The target is the NYN domain-containing protein from Helicobacter bilis.

Target sequence: MAVKRPRVAIVFDSENNAAQTRQRITTSMERVLRHGNVVLKAAFGFASKRLQQTYREYGITNYSRNGRIDTQKNIADMRICKYAKEHYREFDCLVIVSDDNDFTPLLTFLKEKGKRVVVYGTQKVGRMLLCESNEYYELRKVCQ

Starting minibinder: QEEELVVISREDMEKLARQYRAIKKVSDDPEKAARLEERFARERARIFERARRRAEEEEAAAQ

All structures and binding effects described here are computed predictions, not experimental measurements.

The first variant is E4Q/L5Q/R10D, and predicted binding worsens sharply. In the starting binder's strand, E4 hydrogen-bonds to target T27 and the backbone of R140, while L5 rests against target T27, R31 and L139. Binder R10, in the first helix, sits near the like-charged target R116. The variant cannot be placed reliably, so no single swap can be blamed. The starting design remains the current lead.

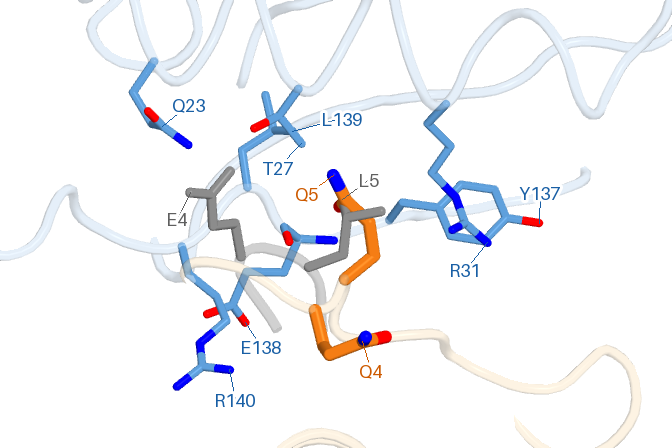
L5Q and E4Q, with old side chains in gray, new ones in orange, and target residues including T27, R31 and R140 in blue. These views use one predicted model apiece and draw its polar contacts as dashes; the text goes by what most predictions agree on, which may be fewer bonds.

It seems from the prediction that L5Q alone binds less strongly than the current lead. Glutamine still touches target T27 and R31 and adds a hydrogen bond to R31, but leaves L139. Binder E4 also loses its contacts, including its backbone pairing with target R140. A polar side chain in this partly hydrophobic spot may unsettle the strand.

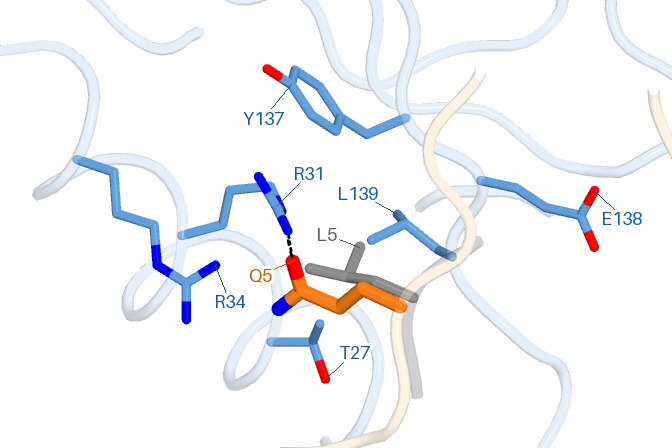
L5Q among target T27, R31 and L139.

As I read the model, F40Y/E56W is a non-event for binding. In the binder's second helix, Y40 keeps the contact with target R127 but not C131, and W56 gives up the salt bridge to target R140. Neither lost contact looks essential, and the current lead is unchanged.

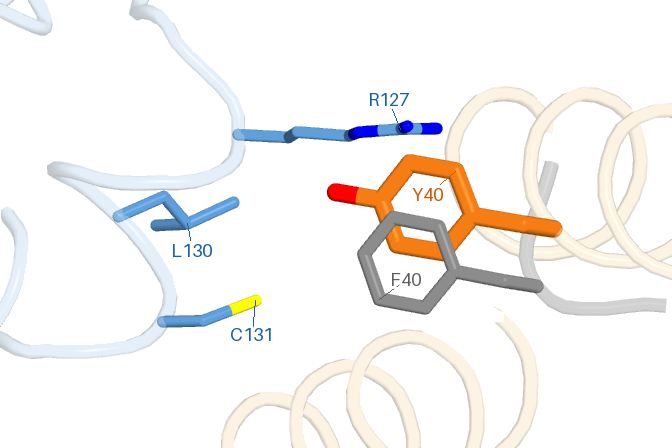
F40Y beside target R127, L130 and C131.

With R10F, predicted binding worsens greatly. The swap removes a positive charge near target R116, which might be expected to help, yet no dependable binding mode emerges. The contacts do not explain this.

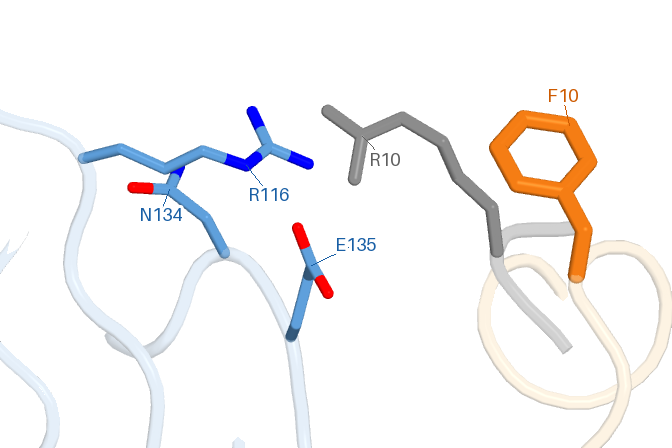
R10F near target R116, N134 and E135.

I8T/R44V appears in the model to bind far less strongly than the current lead. Binder I8, in the loop after the strand, lies against target Y136. Binder R44 reaches from the second helix to the backbone of target Q123 and V125, and also touches L130. Threonine is less hydrophobic and valine's side chain cannot hydrogen-bond, but without a trustworthy pose their effects stay unresolved.

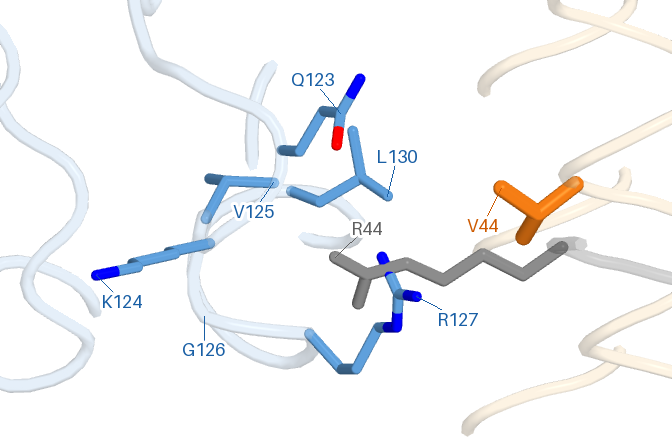
R44V facing target Q123, V125 and L130.

I read E4H/V7T/Y20L as a large predicted loss. Two swaps alter the strand, where E4 pairs with target R140 and V7 leans on target Y137. The third removes a first-helix ring that covers target R127, M128 and C131. The model finds no convincing placement, and either region could be responsible.

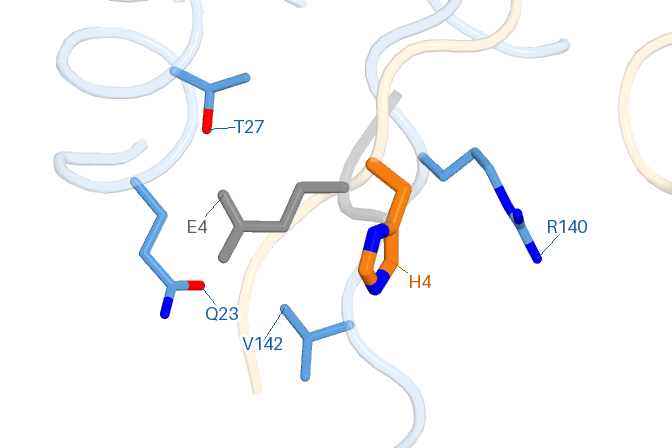
E4H near target T27, R140 and V142.

For L16M/A17S/E37F, the computed result is weaker binding. Two first-helix positions that only grazed the target now engage it: M16 meets target L130, and S17 hydrogen-bonds to the backbone of target C131. In the second helix, F37 lies against target R127 where glutamate formed a salt bridge. Losing that charge pair may outweigh the added contacts, though the swaps are not separated.

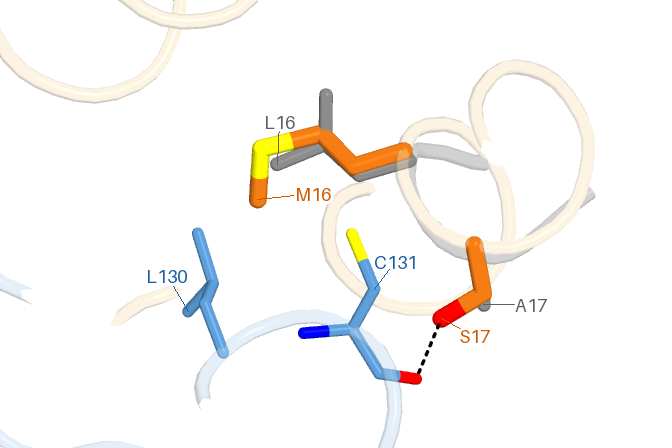
L16M and A17S beside target L130 and C131.

It seems that A22L/S27A has far weaker predicted binding than the current lead. Neither binder A22, in the first helix, nor S27, in the following loop, touches the target consistently, yet the variant has no reliable pose. An effect on the binder's own fold is possible, but the contacts offer no explanation.

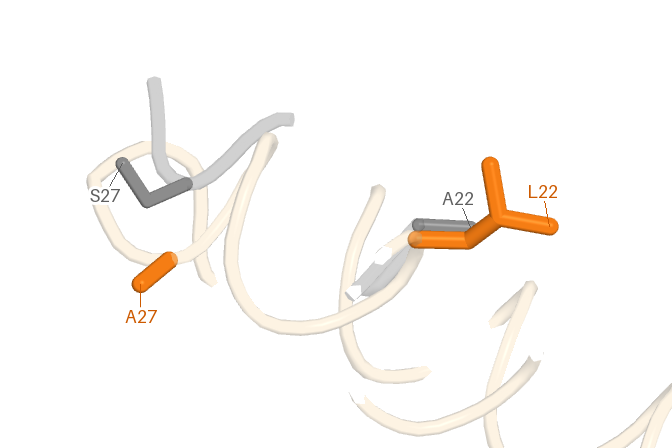
A22L and S27A laid onto the earlier design's pose, with no target residue close enough to draw.

The way I see it, M13L is a large gain in predicted binding. In the first helix, leucine keeps methionine's contacts with target L130 and Y136 and adds E135, while binder A17 settles against target C131. The branched, less flexible side chain probably fits this largely hydrophobic patch more snugly. This variant becomes the current lead.

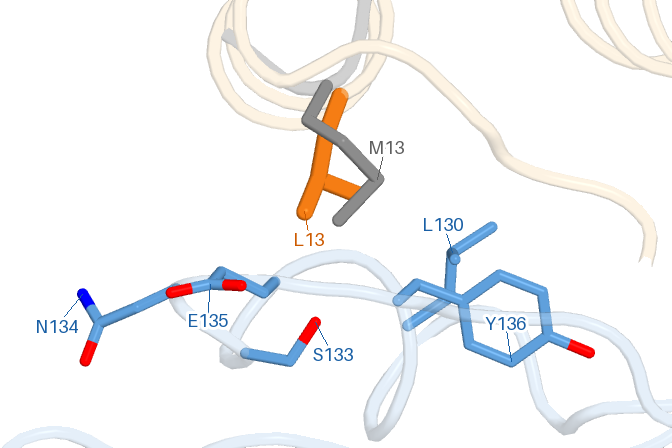
M13L among target L130, E135 and Y136.

Next comes E37L/R44Y/R52K, for which predicted binding falls steeply. L37 loses the salt bridge to target R127, and K52, also in the second helix, loses arginine's bonds to target Q123 and E138. Y44 trades hydrogen bonds to the target backbone at Q123 and V125 for one to E138. New contacts from binder E2 and E3 apparently cannot offset the disrupted polar network.

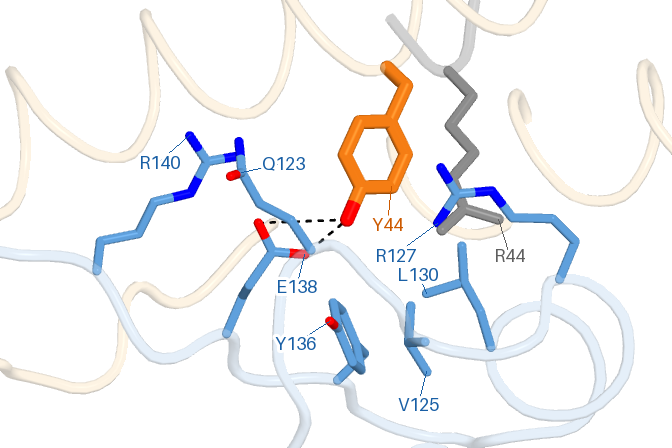
R44Y with target Q123, V125, R127, L130 and E138.

V6I/R10P/R44T looks, in the model, to bind about as strongly as the current lead, and is not kept. I6 preserves valine's backbone pairing with target E138 and its contact with R140. P10 removes the like charge near target R116, while T44 loses all of arginine's contacts. Binder R44 is thus replaceable in this combination, although gains and losses may be cancelling.

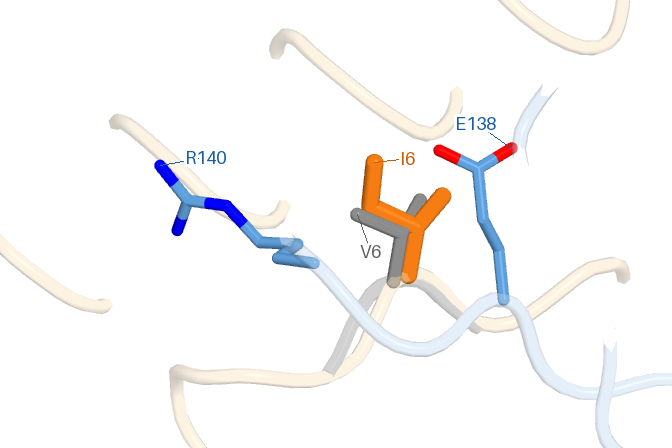
V6I against target E138 and R140.

To my eye, Q1N/E3V/F40Y is a predicted gain. Binder E3 only brushes target R140, whereas V3 nestles among target Q23, R24, T27 and L139. Binder E2 and I8 gain backbone hydrogen bonds to target V142 and Y136 respectively, extending the strand pairing at both ends, and binder E4 gains a salt bridge to target R140. N1 hardly reaches the target, and Y40 again keeps only target R127. Valine, which favors strands, is the likeliest contributor, but is not tested alone. All three swaps enter the current lead.

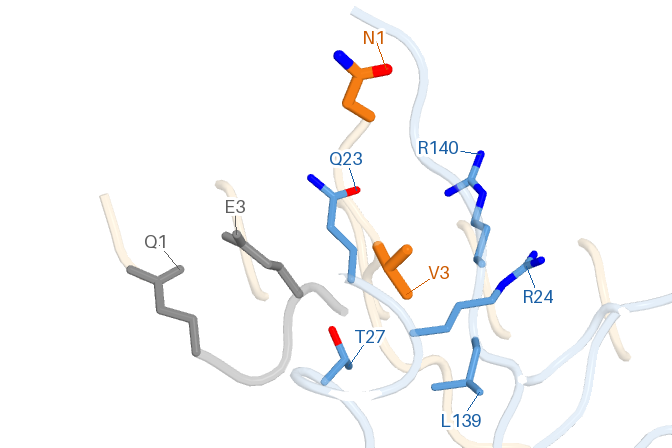
E3V and Q1N near target Q23, R24, T27 and L139, with the old binder laid onto the new pose.

With A17K/Y20K, computed binding worsens severely. Binder A17 and Y20 both touch target C131, and the ring also spans target R127 and M128. Two lysines put positive charge near that arginine and replace close nonpolar contacts, which may be why no credible complex forms in the model.

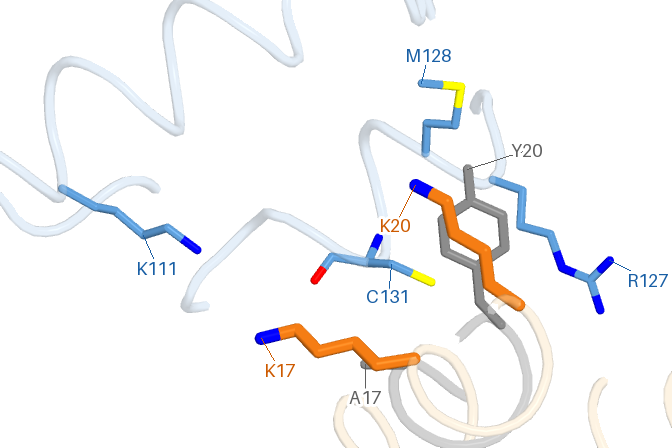
Y20K and A17K near target R127, M128 and C131.

Y20N on its own is predicted to bind far less strongly than the current lead. Asparagine hydrogen-bonds to target R127 and still touches C131, but no longer covers M128. Binder Y40 also loses target R127, and binder R44 loses part of its hold on target Q123 and V125. The broad ring seems to support neighboring contacts in a way that a small amide cannot.

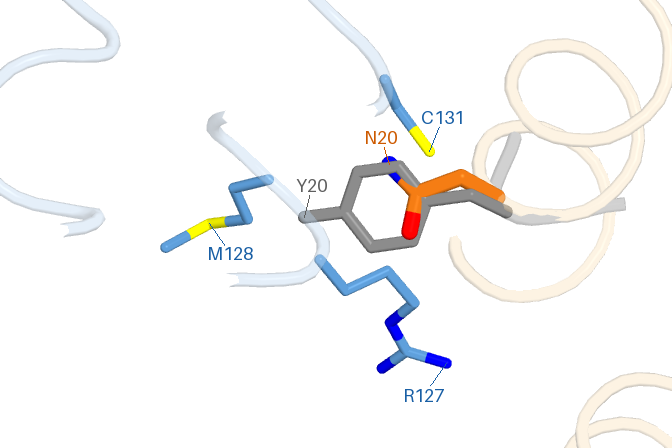
Y20N beside target R127, M128 and C131.

I take L5A/I8M to be a gain in modelled binding. A5 keeps only target R31, giving up T27, Y137 and L139, while M8 retains isoleucine's backbone bond and side-chain contact with target Y136. Some helix contacts with target L130 and Y136 also disappear, so the contacts do not account for the improvement. Both swaps are carried into the current lead.

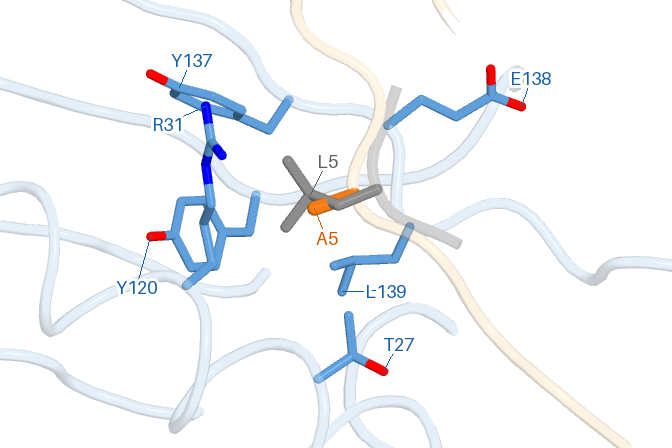
L5A among target T27, R31, Y137 and L139.

For V6I/A17I/Y20N, predicted binding drops sharply, and the model cannot place the binder with any certainty. V6I was tolerated in an earlier combination, whereas Y20N was damaging alone, making the missing ring the main suspect. Isoleucine may also crowd target C131 where binder A17 fits closely.

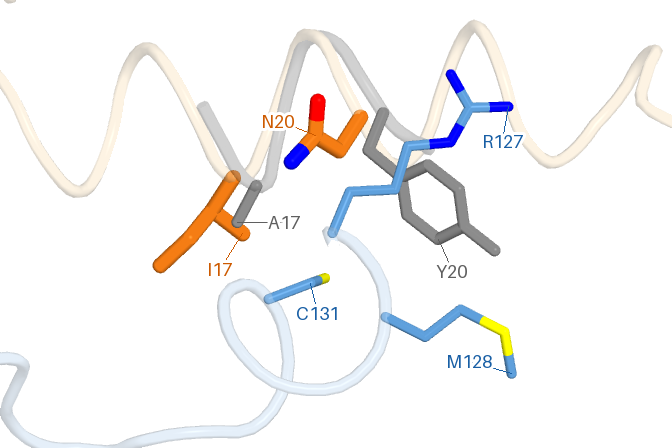
Y20N and A17I laid onto the earlier design's pose, near target R127, M128 and C131.

It seems that E2D/L13S/R52K binds much more weakly than the current lead in the prediction. Near the binder's N-terminus, D2 keeps the backbone bond to target V142 and adds contact with K141. However, the small, polar S13 lets go of target L130 and E135, and K52 again fails to replace arginine at target Q123 and E138. The salt bridges from binder E4 and E56 to target R140 vanish too.

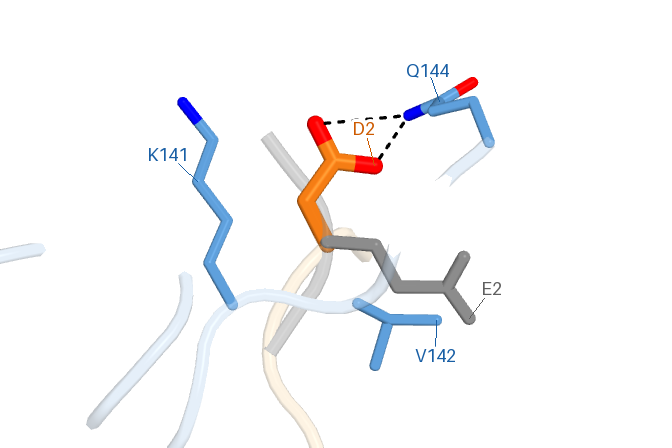
E2D beside target K141, V142 and Q144.

As I see it, E2I/F48E is a heavy predicted loss. I2 keeps the backbone bond to target V142 and adds side-chain contact there. In the second helix, F48 lies across target Q123, Y136 and E138; glutamate instead puts a negative charge beside E138, despite forming a salt bridge with target R140. Binder R44 also loses its bonds to the target backbone. The lost ring and charge repulsion are the more plausible causes.

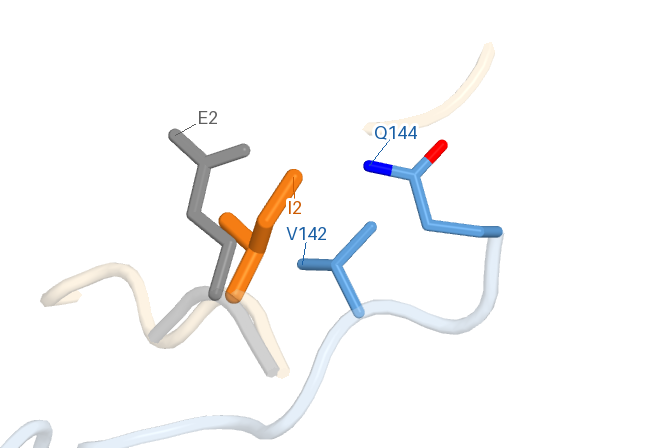
E2I near target V142 and Q144.

The best design overall carries Q1N/E3V/L5A/I8M/M13L/F40Y. Its interface is modelled with confidence, and it is predicted to bind far better than the start.

Final sequence: NEVEAVVMSREDLEKLARQYRAIKKVSDDPEKAARLEERYARERARIFERARRRAEEEEAAAQ

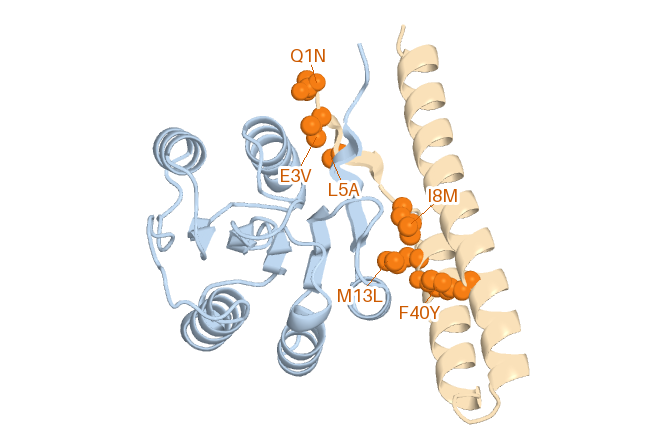
The whole final complex, with the target in pale blue, the binder in pale orange, and side chains that differ from the start as orange spheres.

The predictions favor a binder that pairs its backbone along the target's strand, with binder positions 2, 4, 6 and 8 bonded to target V142, R140, E138 and Y136 respectively. Nonpolar side chains suit this stretch: valine at 3 against the target helix, alanine or leucine rather than glutamine at 5, and methionine or isoleucine at 8.

On the binder's first helix, the clearest preferences are leucine at 13 against target L130 and tyrosine at 20 over target R127, M128 and C131, with a small alanine at 17 between them. Evidence for the second helix comes only from combined swaps. It favors glutamate at 37 opposite target R127, phenylalanine at 48 against target Y136, and arginine rather than lysine at 52 for target Q123 and E138. Binder positions 40, 44 and 56 tolerate some change.

The predictions argue against small polar residues at binder positions 13 and 20, lysines facing target R127 and C131, and an acid beside target E138. Positions with little target contact also need care, since R10F and A22L/S27A both sharply weaken predicted binding.